The target was a polymerase nucleotidyl transferase domain-containing protein from Actinomycetes.

Target sequence: MTTDPTTSEALRARIAERRDEIEVVLRRYGATNLRLFGSVARGTATHQSDIDLMVDLSPSADNELLRVAGLTEELGDLLGTGVDVVAPTLLRETVSATAMSDAISV

Starting minibinder sequence: MKEEELEEFLEKMKKTARGEPIEDLEDFERELSEVGDYKILYELAKRVVKEVPPPSLRMQQVYNYLEREVEKQ

Folding the sequences together gives this model.
Amino acid sequence: MTTDPTTSEALRARIAERRDEIEVVLRRYGATNLRLFGSVARGTATHQSDIDLMVDLSPSADNELLRVAGLTEELGDLLGTGVDVVAPTLLRETVSATAMSDAISV
Amino acid sequence: MKEEELEEFLEKMKKTARGEPIEDLEDFERELSEVGDYKILYELAKRVVKEVPPPSLRMQQVYNYLEREVEKQ
């Protein structure tokens, strides 16, 4: 499958359309700064690609891995597609820096 | 933790690292975080990341989480 930049545009439009609902979910998990990264952000995604989303997590006693898992589930439901949510604090600094260099605020 | 449970987690970690679908992937991450036996799970994760370089981002998050939980002790 070749790249499809309209997939990236369609996803960004869907996020904007559902933004109020997405913000409710983000606040529930103490997440801010939602960003798109990976193949969708680069415009190289296919219709089979999962969507890579990055968030910043507020300090909390809650388990960060569980918060990311919940975000993955709820945001996937809202967007009607498979997503992977990551947080920079759960990645090695060099890995998170690479991902952040591709990231597009949404 | 029983040997059968360890083998189940190991296989799920390997699939996760390869980016392969597993049933109830989000449940796996929840189960892992709820088990609380981080030292054993960390040793499993170390094996997996050596066997699957580079591991998927999801597996990298699992590995780094476990490493930090073990370091708190």
């Amino acid at each position: 499958m070749t790249t499809d930049p309209t997939t990236s545009e369609a996803l960004r439009a869907r996020i904007a359309e559902r933004r109020d609902e997405i913000e409710v979910v983000l606040r529930r998990y103490g997440a801010t700064n939602l960003r798109l990264f990976g193949s969708v952000a680069r415009g190289t995604a296919t219709h089979q690609s999962d969507i890579d989303l990055m968030v910043d997590l507020s300090p909390s006693a809650d388990n960060e891995l569980l918060r990311v898992a919940g975000l993955t589930e709820e945001l996937g439901d809202l967007l009607g597609t498979g997503v992977d949510v990551v947080a920079p604090t759960l990645l090695r600094e060099t890995v998170s820096a690479t991902a952040m260099s591709d990231a597009i605020s949404v | 933790m029983k040997e059968e449970e360890l083998e189940e987690f190991l296989e799920k970690m390997k699939k996760t690292a390869r980016g392969e679908p597993i049933e109830d992937l989000e449940d796996f991450e929840r189960e892992l975080s709820e088990v609380g036996d981080y030292k054993i799970l960390y040793e499993l994760a170390k094996r997996v990341v050596k066997e699957v370089p580079p591991p998927s981002l999801r597996m990298q998050q699992v590995y780094n989480y476990l490493e930090r939980e073990v370091e708190k002790q």

The structures and binding effects described here are model predictions, and experiments might show otherwise.

The first design made Q61V+R68F in helix 4 of the binder. Q61 had rested against target V86, L90 and L91 and hydrogen-bonded to the A87 backbone, while R68 had formed a salt bridge with target E64 and a hydrogen bond to the T89 backbone. For this binder, the pair was predicted to hinder binding. The variant could not be placed reliably on the target. Lost polar contacts may have been responsible, but neither edit could be singled out, and the starting sequence remained the working design.

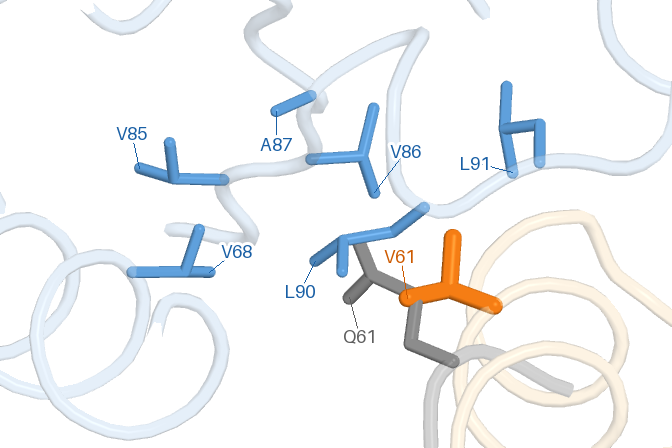
Q61V is shown near target V86, A87, L90 and L91, with the old side chain gray, the new one orange and target residues blue. Each close-up shows one of several predicted models, with close polar atoms joined by dashes; only those that persist from model to model count as bonds in the text.

R30N, in helix 2, replaced an arginine that lay against target L66 and paired with E73. Predicted affinity stayed level, and the edit was not kept. Asparagine still met L66, which suggested that the missing salt bridge had contributed little.

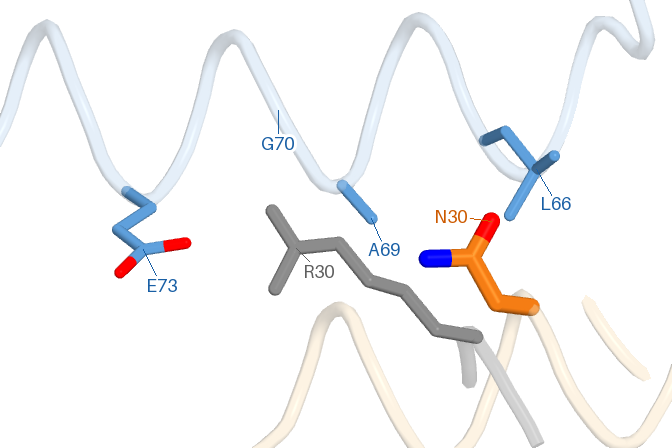
R30N is shown with target L66, A69, G70 and E73.

Q60H changed a helix 4 residue that only grazed target L90, L91 and V95. This binder was expected to bind about as avidly as the working design and was set aside. Histidine brushed L90 and L91, apparently too lightly to matter.

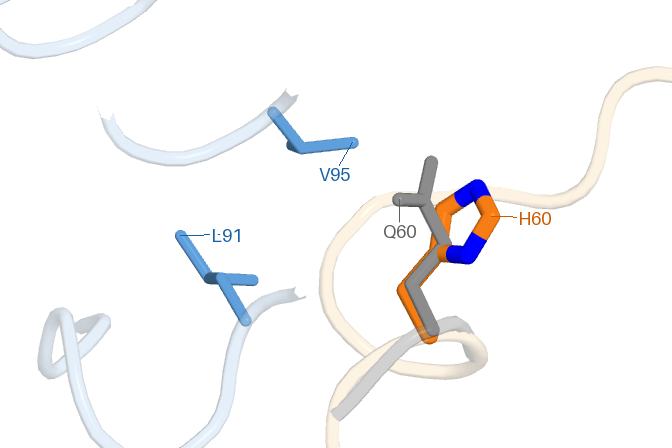
Q60H is shown beside target L91 and V95.

R68Q altered the arginine that linked helix 4 to target E64 and the T89 backbone. Once it was made, the modelled interaction was preserved, and the working design stood. Glutamine kept the backbone hydrogen bond, and binder E26 gained a backbone hydrogen bond with target E73. The salt bridge seemed either dispensable or compensated.

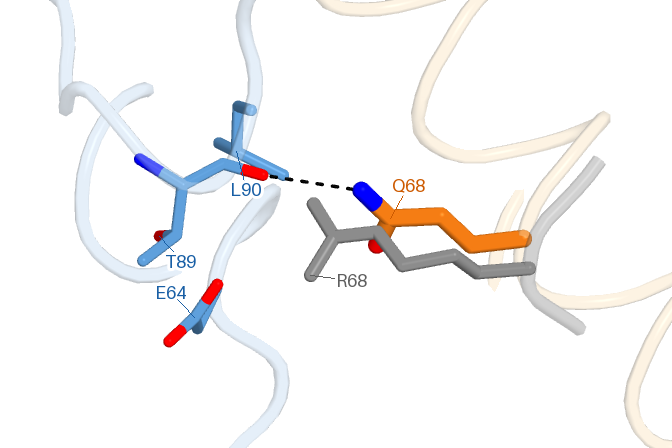
R68Q is shown with target E64, T89 and L90.

E29V+N64Q edited helices 2 and 4 together. Binder E29 had scarcely reached target L65 and A69, and binder N64 had hydrogen-bonded to the target L90 backbone. In this variant, the predicted interaction was strongly favoured, and it became the working design. V29 nestled against target L65, L66 and A69, while Q64 traded the hydrogen bond for packing against L90. Binder L25 also settled onto target A69, and both L25 and E26 gained backbone hydrogen bonds with target E73. Valine plausibly suited the nonpolar patch better than a carboxylate, which is costly to strip of water, although the credit belonged to the pair.

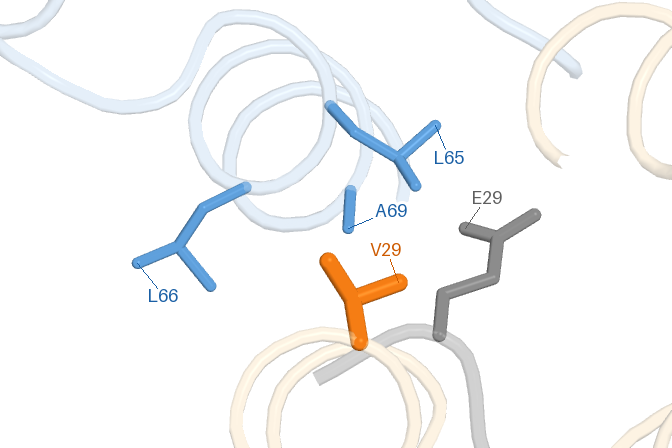
E29V is shown with target L65, L66 and A69.

S33H+Q61W came next. S33, in helix 2, had lightly touched target N63, whereas Q61 now hydrogen-bonded to the backbone of target V85 and A87 amid V86, L90 and L91. The edits were predicted to hinder binding severely and were dropped. No dependable bound structure emerged. Tryptophan may have been unable to fit or bond as glutamine did, though a cost from histidine could not be excluded.

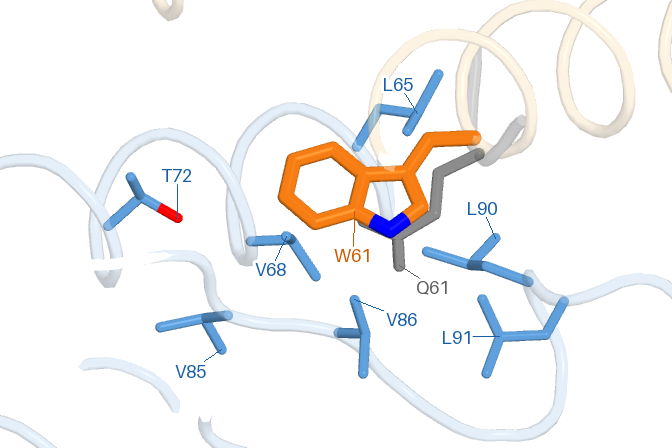
Q61W is shown among target L65, V68, V85, V86, L90 and L91.

Q61Y changed only that glutamine, with its two hydrogen bonds to the target backbone. Computed affinity fell sharply relative to the working design, and again no binding mode could be assigned with confidence. Glutamine was retained. Its slender amide can donate and accept hydrogen bonds through separate atoms, an arrangement that valine, tryptophan and tyrosine all lack and that the target's exposed backbone probably required.

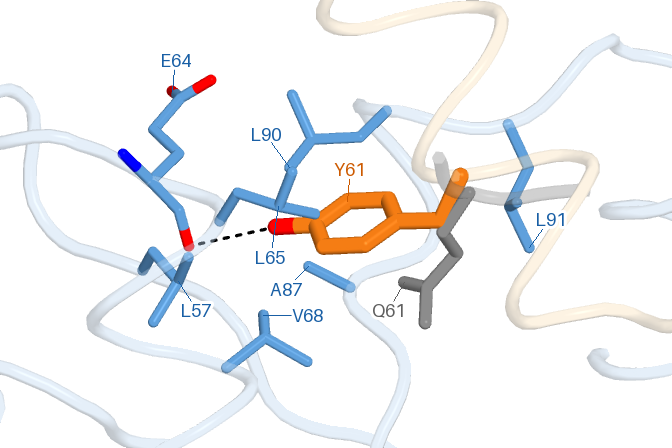
Q61Y is shown among target L65, V68, A87, L90 and L91.

D24S replaced a binder loop aspartate that sat close to the likewise negative target E73. The binder with serine was expected to bind far more avidly, and it became the working design. S24 hydrogen-bonded to E73, so the likely explanation was that a repulsion had given way to an attraction.

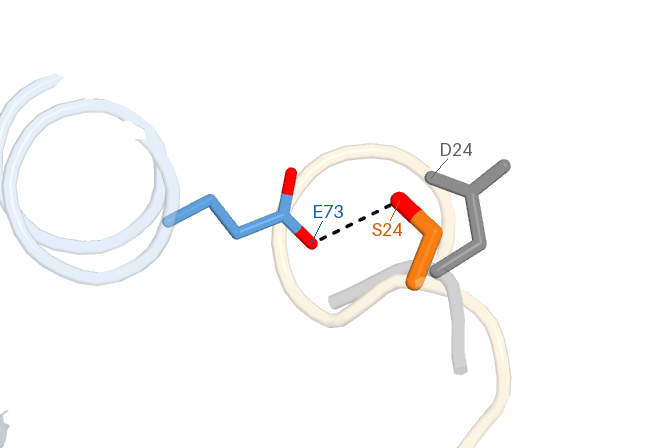
D24S is shown beside target E73.

S33I enlarged the helix 2 serine that just reached target N63. With this edit made, the modelled interaction was strengthened, and isoleucine joined the working design. I33 packed against N63, and binder Q64 extended its contact to target L91. The larger side chain probably filled space that serine had left open, since even a polar residue such as asparagine offers a surface for packing.

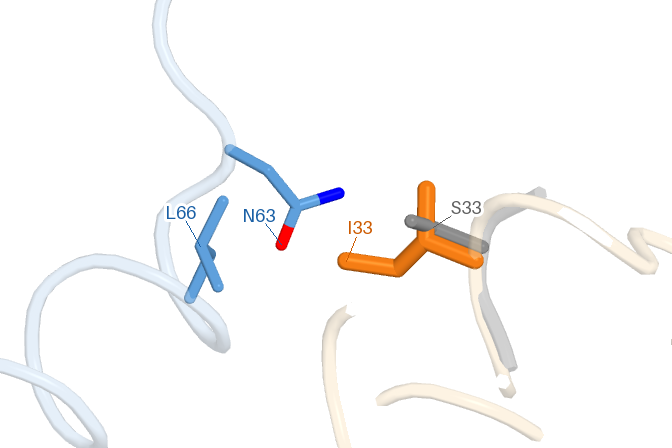
S33I is shown with target N63 and L66.

Y63D changed a helix 4 tyrosine that had only marginal contact with target R92. The predicted interaction was heavily disfavoured, and the edit was discarded. The complex could not be modelled with confidence, and so faint a contact did not explain the loss. The ring may have supported the binder's own fold, and aspartate is also a poor helix former.

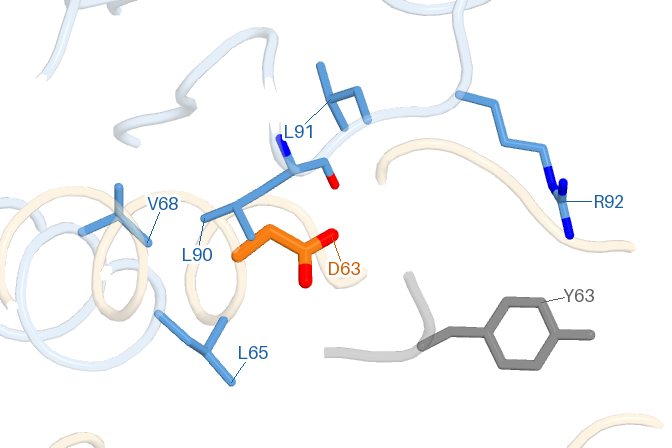
Y63D is shown laid onto the earlier design's pose, near target L90, L91 and R92.

I33T put a smaller, more polar residue in place of the isoleucine lying against target N63. For this binder, the edit was predicted to hinder binding, so I33 stayed. Threonine made only glancing contact with N63, as serine had, which supported the idea that nonpolar reach mattered here.

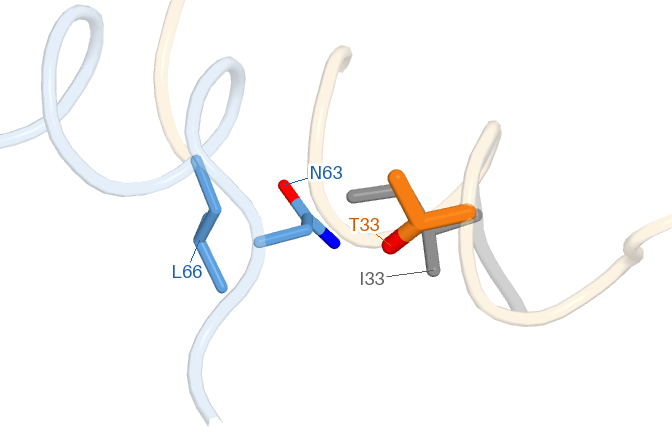
I33T is shown with target N63 and L66.

V62Y enlarged a helix 4 valine that sat against target L65. Predicted affinity fell, and valine was kept. Tyrosine still met L65, but contacts shifted elsewhere. Binder L25 and I33 gained packing with target E73 and L66 respectively, while binder S24 lost its hydrogen bond to E73 and binder E26 lost its packing on target A69 and G70. The bulky ring may have nudged helix 2 and the adjoining loop out of their better seating.

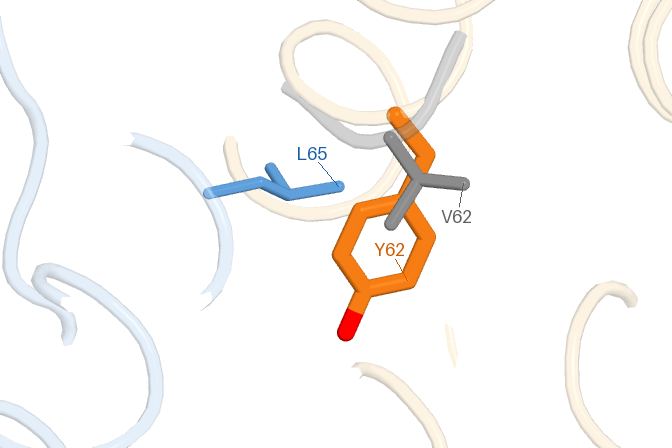
V62Y is shown beside target L65.

Q60S shortened the glutamine at the fringe of target L90, L91 and V95. This binder was expected to bind about as avidly as the working design, which was left unchanged. Serine skimmed only L90. As with histidine, the result suggested that position 60 bore little of the interaction.

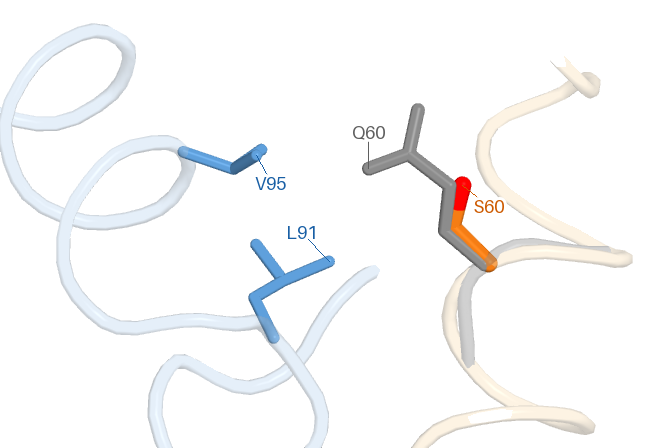
Q60S is shown with target L91 and V95.

R58Q+Y65W altered two helix 4 contacts. R58 had formed a salt bridge with target D84 and a hydrogen bond to the V83 backbone, while Y65 had hydrogen-bonded to target N63 and lain against N63 and L65. Once both edits were made, the computed interaction was preserved, and neither was adopted. Q58 bonded to the target V85 backbone instead, and W65 lost the hydrogen bond but added target L90 to its packing. Gains may have offset losses, although the separate effects were unknown.

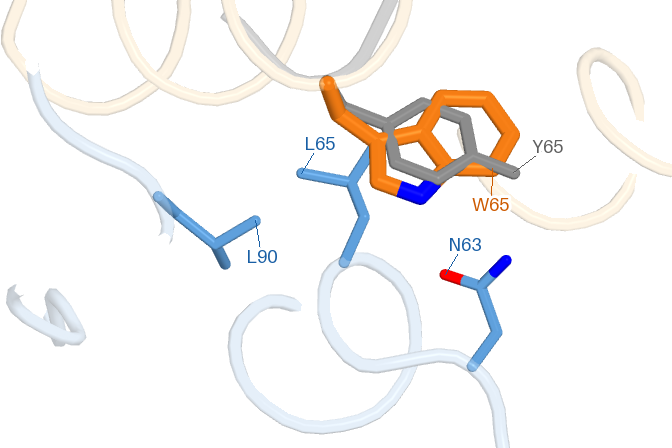
Y65W is shown with target N63, L65 and L90.

E26R reversed a charge in helix 2. E26 had packed against target A69, G70 and E73 and shared a backbone hydrogen bond with E73, despite their like charges. The predicted interaction was essentially unaffected, and glutamate stayed. Arginine kept the backbone bond and formed salt bridges with target E73 and E74, but packed only against G70, and binder R30 lost its contact with target L66. Better charge pairing was perhaps cancelled by poorer packing.

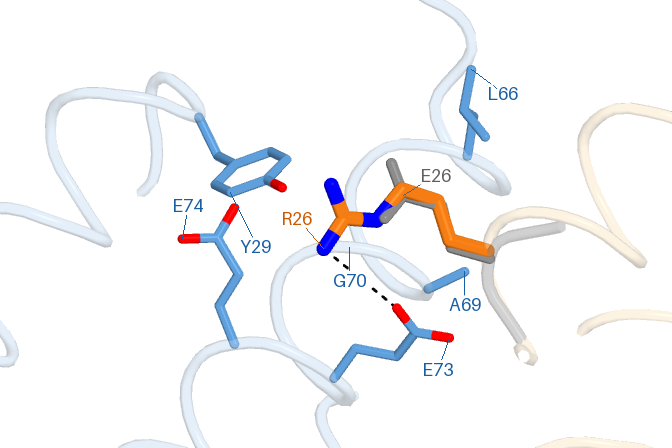
E26R is shown with target L66, A69, G70, E73 and E74.

L25Y replaced a helix 2 leucine that lay on target A69 and T72 and made a backbone hydrogen bond with E73. The edit was modelled as binding-neutral and was not carried forward. Tyrosine retained A69 and the backbone bond but gave up T72, so the larger ring appeared to offer no net benefit.

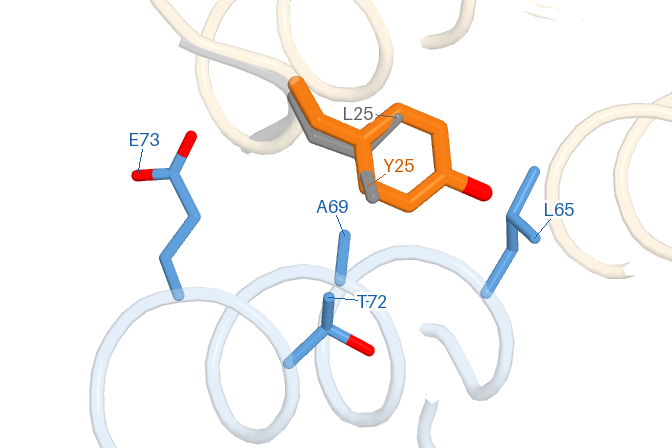
L25Y is shown with target L65, A69, T72 and E73.

R68F, now made alone, replaced the arginine that engaged target E64 and the T89 backbone. Predicted affinity stayed level, and the working design was retained. Phenylalanine made neither polar contact and merely brushed T89. This tolerance pointed to Q61V as the likelier liability in the first design, although the surrounding sequence had since changed.

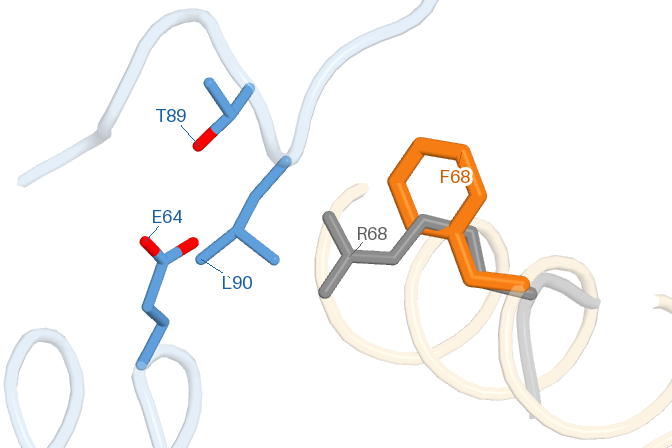
R68F is shown with target E64, T89 and L90.

The best design overall carried D24S+E29V+S33I+N64Q. Its interface was modelled with confidence, and it was predicted to bind far better than the starting minibinder.

Final sequence: MKEEELEEFLEKMKKTARGEPIESLEDFVRELIEVGDYKILYELAKRVVKEVPPPSLRMQQVYQYLEREVEKQ

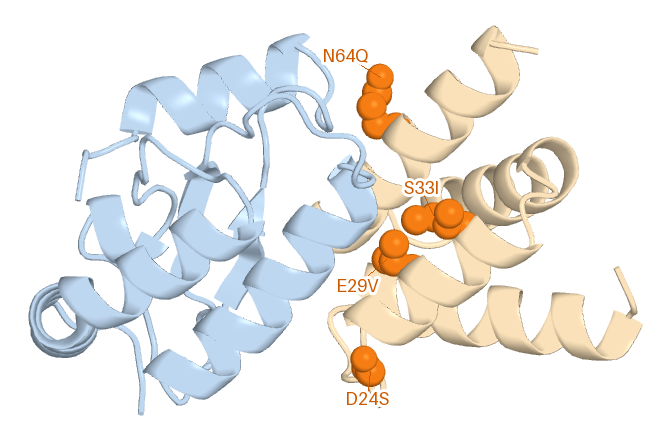
The whole final complex is shown with the target pale blue, the binder pale orange and the side chains that differ from the start as orange spheres.

For this target, the predictions favoured a binder anchored by Q61 in helix 4, bonded to the backbone of target V85 and A87 and flanked by V86, L90 and L91. In helix 2 they favoured aliphatic side chains: I33 against target N63, and V29 against L65, L66 and A69, the latter edit assessed only together with N64Q. Near target E73, binder position 24 did better with a small, neutral hydrogen-bond donor than with an acid. Binder positions 25, 26, 30, 60 and 68 tolerated the edits tried, as did 58 and 65 jointly, and adding or removing salt bridges made little net difference. The predictions argued against replacing Q61, and against an aspartate at 24 or 63, a bulky ring at 62 or a short polar side chain at 33.